Designing a minibinder for a fungal polysaccharide monooxygenase

The target is the chitin-binding type-4 domain of AA10 family lytic polysaccharide monooxygenase C from Mycosarcoma maydis: HGYVTFPASRAYMCKQGQAKNCGEIQYEPQSVEAPKGLPFARKGDGQLCSAGLGQFSQLDRQGPSAWPTTKASGVHSFSWTFTAQHATTDFKYFITKANWDSSKTSGLSASDLESDPFLTVSMNGKAPPRTMNHDLSKAMPSRSGYHVVYAVWTVDNTANAFYQCLDL

The starting design is a 74-residue minibinder: GLKLLKEIIFPYSEELYKKLVKEIREKYKKYIVVQRVGDDAAMVVIKINGKKYVIQVTNNPDDEKVYVDIDEVL

Modelled complex:
């Protein structure tokens, strides 16, 4: 169990009170856990940010002013907090296509994302520490305007992964 | 937001996890406003005297511990 604290994920914004109408994710931002395979190998259209979890469907809210954003120019790393550290295959980060429809009101879908992650951090079955940073200095694509990063924490010893949406 | 009030740590045990979750739910039964119980993690929100608290129990096999976290809802 874990979540991204910087840039603030939707789940973390809900925990901190920076976003409203969040439902139950505000109490457990670390709990966006679902079967492996998002965004591409498993169906998740319009529900990527909730990972298809109906109890967290508020995370799928989309639109020009739906979520506070973090300025991409200030993002030099991704920071995680873990409440349960699991044996980990990797962390993958996907970004929306340069020409995606940033004004859409339907939830984030696989077709909105670049097909390849811009960063993969391999853990080779090791558990992360309680807090961890991933350096972006060599990996972050140049983007203008509003974009979403889809962060995937793939657990090594279960069928599950953890999913986070970051609004830039 | 949430403010951590207390964290209690025990050795890893599926039996202890299930026992703690059961005991917390029974103890606070009258005060529970939201709950979610899974195989490895549980979340219980209670309201007492107008204040909300989040009690979370996490059974983590990788660091071999059971965590009980109590947060105040601000």
């Amino acid at each position: 169990h874990g979540y991204v604290t910087f840039p603030a994920s939707r789940a973390y914004m809900c925990k901190q009170g920076q976003a409203k109408n969040c439902g139950e994710i505000q109490y457990e931002p670390q709990s966006v856990e679902a079967p492996k395979g998002l965004p591409f190998a498993r169906k998740g259209d319009g529900q990527l940010c909730s990972a298809g979890l109906g109890q967290f469907s508020q995370l799928d809210r989309q639109g020009p002013s739906a979520w506070p954003t973090t300025k991409a120019s200030g993002v030099h790393s991704f920071s995680w907090t873990f409440t349960a550290q699991h044996a980990t295959t990797d962390f993958k980060y996907f970004i929306t296509k340069a020409n995606w429809d940033s004004s859409k009101t339907s939830g984030l879908s696989a077709s909105d994302l670049e097909s390849d992650p811009f960063l993969t951090v391999s853990m080779n079955g090791k558990a992360p520490p309680r807090t961890m940073n991933h350096d972006l200095s060599k990996a972050m694509p140049s983007r203008s305007g509003y974009h979403v990063v889809y962060a995937v924490w793939t657990v090594d010893n279960t069928a599950n992964a953890f999913y986070q949406c970051l609004d830039l | 937001g949430l403010k951590l009030l207390k964290e209690i740590i025990f050795p890893y045990s599926e039996e202890l996890y299930k026992k703690l979750v059961k005991e917390i739910r029974e103890k606070y039964k009258k005060y529970i406003v939201v709950q979610r119980v899974g195989d490895d993690a549980a979340m219980v929100v209670i309201k007492i005297n107008g204040k909300k608290y989040v009690i979370q129990v996490t059974n983590n096999p990788d660091d071999e511990k059971v965590y009980v976290d109590i947060d105040e809802v601000l």

The binder's strands lie across a site that includes the target's aromatic Y27, acidic E24 and E28, and a stretch from A84 to A87, along with basic K15 and R130. All structures and outcomes here are computed, not measured. Each trial modifies the current lead, meaning the best design so far, and is compared with it.

Trial 1 is R36T+V73F. The binder's R36 forms salt bridges with target E24 and E28 and touches Q55, while V73 rests on target Y27. With this pair swapped in, does the binder hold on any differently?

Result: Yes, it is predicted to lose hold, and the starting design stays. The variant cannot be placed reliably on the target, so lost charge pairing is only a possible cause.

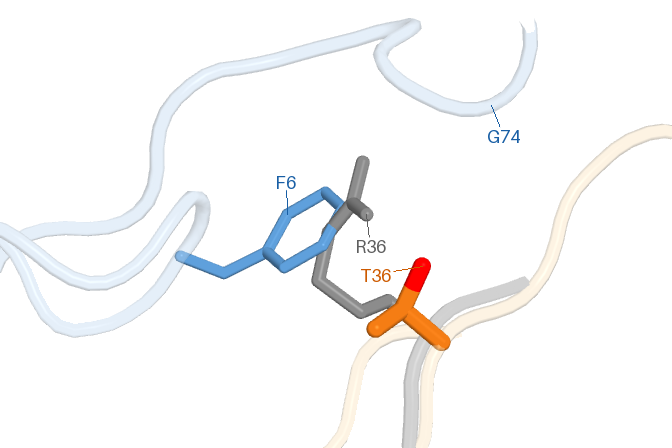
R36T with the old binder laid onto the new pose, showing the old side chain in gray, the new in orange, and target F6 and G74 in blue. In every panel, a dashed line is a polar contact in that particular model; the text follows the consensus of the predictions, so the two can differ.

Trial 2 is R36Y+D62L. Besides the arginine, it replaces loop residue D62, which lies against target Q85, H86 and A87 and hydrogen-bonds to N157 and the A87 backbone. Where does it land relative to the current lead?

Result: Below it in the prediction, so it is dropped. Both replacements remove charged groups that had partners, but again the pose is too uncertain to interpret.

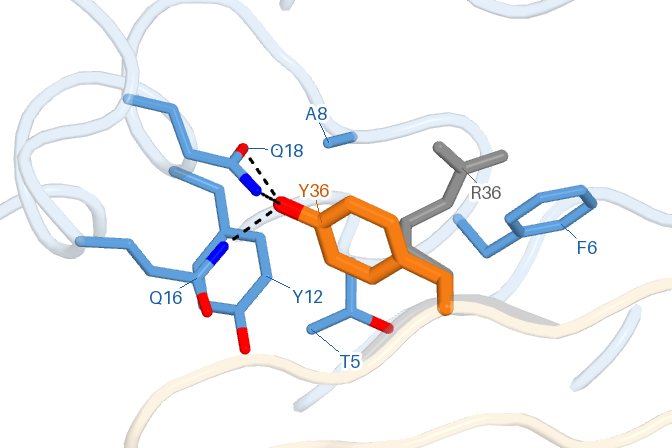
R36Y with the old binder overlaid on the new pose, alongside target T5, F6, A8, Y12, Q16 and Q18.

Trial 3 is V34L+D62Y. V34, on the binder's second strand, touches target E24, and D62 still sits against target Q85 to A87. Does the variant lose or gain affinity?

Result: It gains predicted affinity and becomes the current lead. L34 reaches target Y27 as well as E24, and Y62 meets Q85 and A127. Binder A41 also settles against target H1. Broader packing may outweigh the loss of D62's hydrogen bonds and of a salt bridge from binder E7 to target R130.

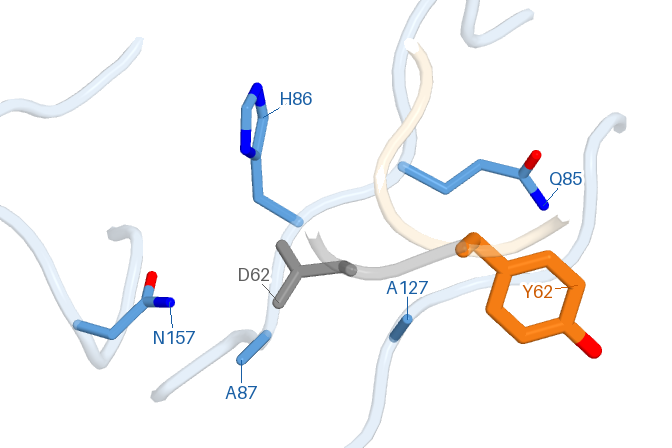
D62Y with target Q85, H86, A87, A127 and N157.

Trial 4 is G1N+R36Y. The binder's G1 only grazes target K15, Q16 and G17, whereas R36 pairs with E24 and E28. Does this compromise binding?

Result: Yes, predicted binding is badly compromised, and the lead stands. No dependable pose emerges, though suspicion falls on removing the arginine, as in the earlier setbacks.

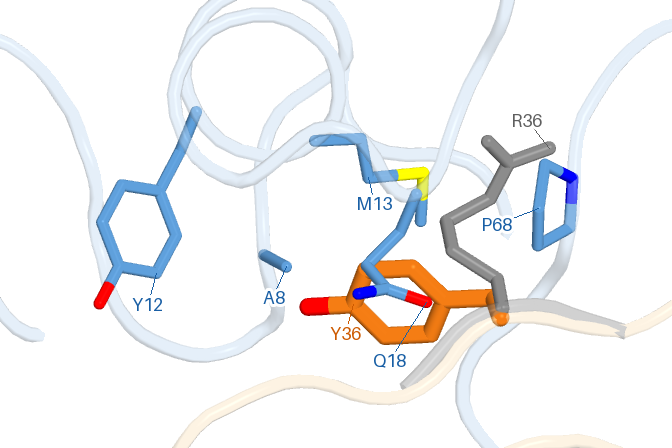
R36Y with the old binder overlaid on the new pose, alongside target A8, Y12, M13, Q18 and P68.

Trial 5 is G1S+N60Y. G1 makes little contact, while N60, on the binder's fourth strand, touches target A84 and hydrogen-bonds to Q85. Does the binder's grip change?

Result: Yes, the modelled grip weakens, and neither replacement is kept. S1 bonds through its backbone to target Q26, and Y60 spreads over F82, T83, Q85 and R130. However, binder A41 leaves H1 and Q56 loses its bond to the Y27 backbone, suggesting that the bulky ring shifts the fit.

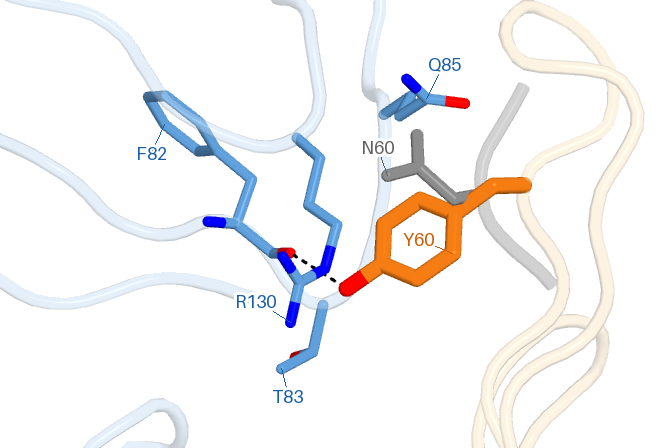
N60Y with the old binder overlaid on the new pose, alongside target F82, T83, Q85 and R130.

Trial 6 is Q56L+N60T. Binder Q56 hydrogen-bonds to target Q30 and the Y27 backbone, and N60, on the same strand, engages A84 and Q85. Where does this pair rank against the current lead?

Result: Above it in the prediction, so both carry forward. L56 only brushes Q30, and T60 keeps the A84 contact without bonding to Q85. Binder T58 gains a hydrogen bond to the target's T83 backbone. Threonine favors strands, which may help seat this segment.

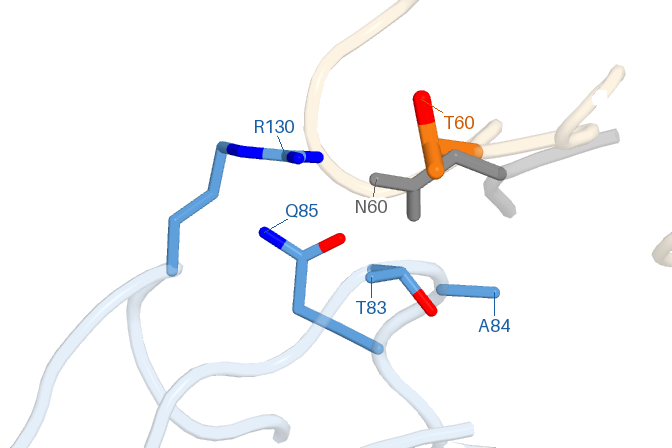
N60T with target T83, A84, Q85 and R130.

Trial 7 is T60N+P61K. Binder T60 rests on target A84, and the adjoining loop residue P61 has no lasting target contact. Is affinity lost or gained?

Result: Predicted affinity is lost, so the lead remains. N60 bonds to target Q85 but leaves A84. Either that change or the loss of proline's rigidity could be responsible.

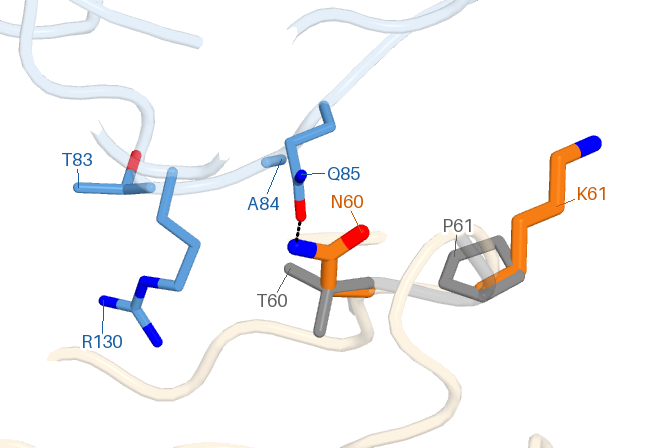
T60N+P61K with target T83, A84, Q85 and R130.

Trial 8 is D40H+K52M. In a binder loop, D40 hydrogen-bonds to target H1 and H86 but sits near the similarly charged E33. Binder K52 just skims target Y27. Does binding suffer?

Result: Yes, predicted binding suffers greatly, and the pair is discarded. M52 lies against Y27, but H40 has no steady partner. The aspartate's bonds to the histidines seem worth more than relief from charge repulsion.

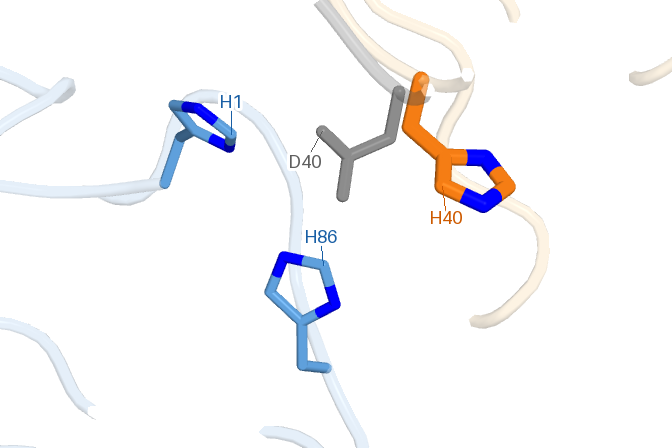
D40H with target H1 and H86.

Trial 9 is L2Q+V73F. Binder L2 and V73 both touch target Y27, and L2 also contacts K15, sharing a backbone hydrogen bond with it. Does the binder hold on differently?

Result: Not really; the predicted hold is about the same, and the lead is unchanged. Q2 keeps K15 and trades Y27 for a bond to the target's Q26 backbone, while F73 covers Q26 and Y27. These positions may be tolerant, or the effects may cancel.

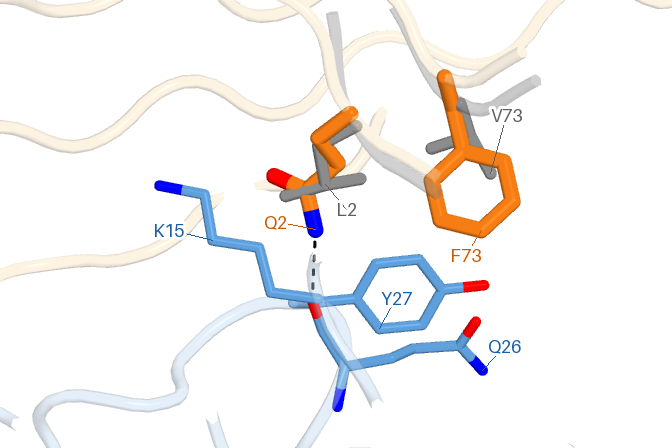
L2Q+V73F with target K15, Q26 and Y27.

Trial 10 is A41T+D71E. A41, on the binder's third strand, touches target H1, and D71, on the fifth, scarcely reaches target K15. Where does this variant land?

Result: Above the current lead in the prediction, and it takes over. T41 stays against H1, E71 forms a salt bridge with K15, and binder Y62 bonds to the A87 backbone. Glutamate's longer reach plausibly helps, although D71 makes that bridge in trial 9 without an overall gain.

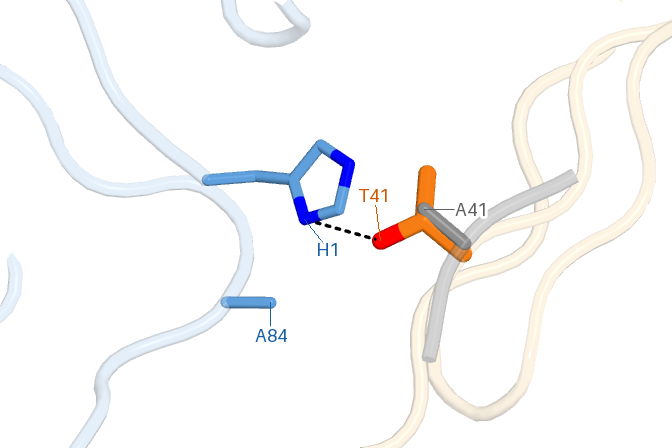
A41T with target H1 and A84.

Trial 11 is M43F+Y62D. On the binder's third strand, M43 lies across target Y27 and E28, while Y62 now covers Q85, H86, A87 and A127. Does affinity rise or fall?

Result: Predicted affinity falls sharply, and the lead stays. F43 loses Y27, and D62 loses Q85 and A127. Flexible methionine may fit where a rigid ring cannot, and aspartate offers less surface than tyrosine.

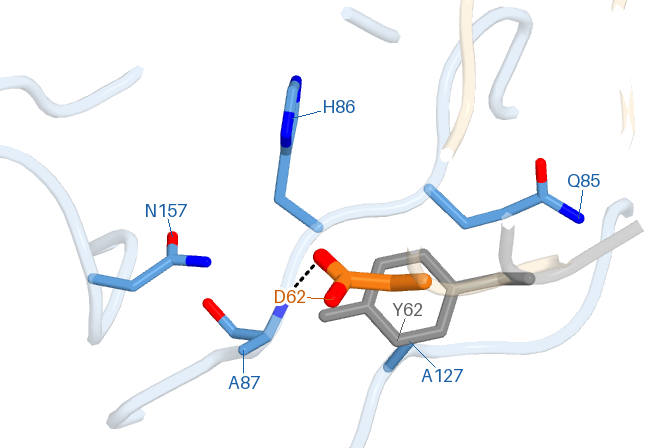
Y62D with target Q85, H86, A87, A127 and N157.

Trial 12 is R36Y+Y62V. It replaces the binder's partner for target E24 and E28, plus the ring spanning Q85 to A87 and A127. Is binding compromised?

Result: Yes, severely in the prediction, so the variant is set aside. Y36 finds no stable contact, and V62 retains only A127. Lost charge pairing and reduced packing could both contribute.

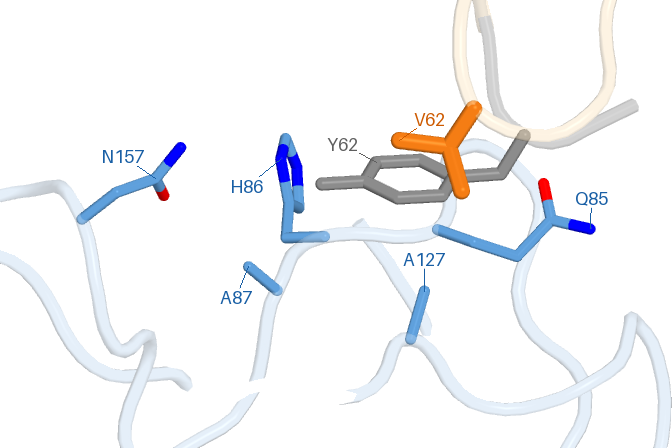
Y62V with target Q85, H86, A87, A127 and N157.

Trial 13 is L34V+T60D. Binder L34 touches target E24 and Y27, and T60 sits on A84. Does this swap alter the binder's hold?

Result: Yes, the computed hold loosens, and the lead is retained. D60 adds a salt bridge to target R130 and a bond to the Q85 backbone, but V34 falls short of Y27. The new polar contacts may not repay the lost packing.

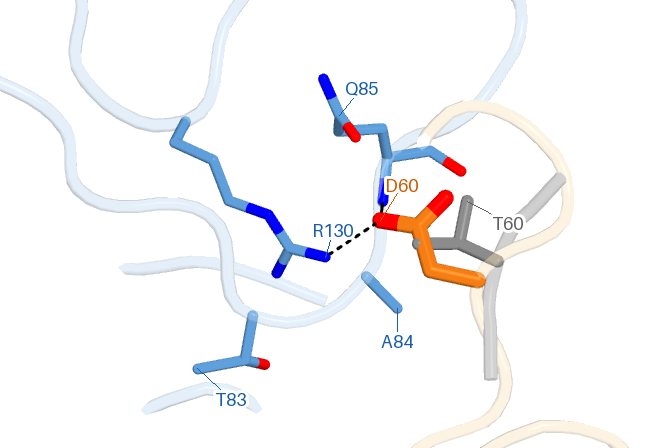
T60D with target T83, A84, Q85 and R130.

Trial 14 is T58N+Y67F. Binder T58 lightly touches target T83, and Y67, on the fifth strand, leans on target R130. Where does it stand against the current lead?

Result: Far below it in the prediction, so neither replacement stays. N58 meets T83 and F67 keeps R130, but binder M43 loses target Y27. The local contacts do not explain so large a drop.

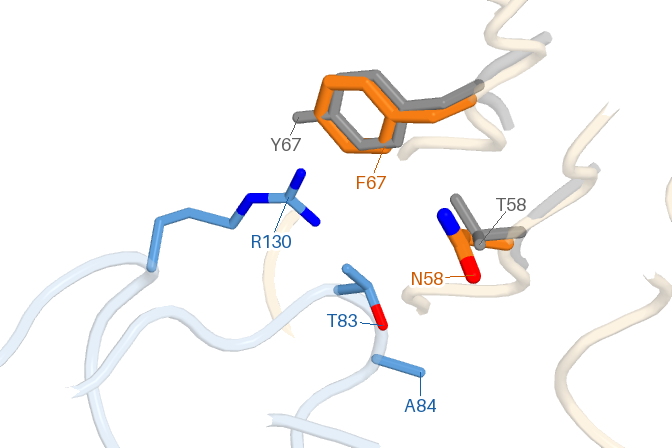
T58N+Y67F with target T83, A84 and R130.

The best design overall comes from trial 10 and carries V34L+A41T+Q56L+N60T+D62Y+D71E. It is predicted to bind far better than the start, with a confidently modelled interface.

Its sequence is: GLKLLKEIIFPYSEELYKKLVKEIREKYKKYIVLQRVGDDTAMVVIKINGKKYVILVTNTPYDEKVYVDIEEVL

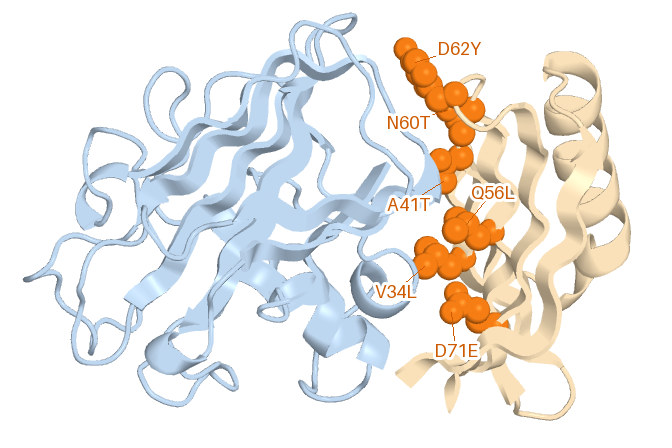
The final complex, with the target in pale blue, the binder in pale orange and the side chains that differ from the start as orange spheres.

Because the replacements come in pairs, preferences at single positions are inferences. The predictions favor surrounding target Y27 with nonpolar side chains, here binder L2, L34, M43, V45, V54 and V73. Around that patch they favor matched polar partners: arginine at binder position 36 for target E24 and E28, aspartate at 40 for H1 and H86, and glutamate at 71 for K15. Compact threonines at 41 and 60 suit target H1 and A84, while a broad tyrosine at 62 covers Q85 to A87 and A127.

The predictions disfavor variants that remove binder R36 or D40, shrink Y62, replace T60 with asparagine or aspartate, put a ring at 43 or 60, or combine T58N with Y67F. Extra contacts alone are a poor guide, since the favored designs improve packing while keeping R36 and D40 paired with the target.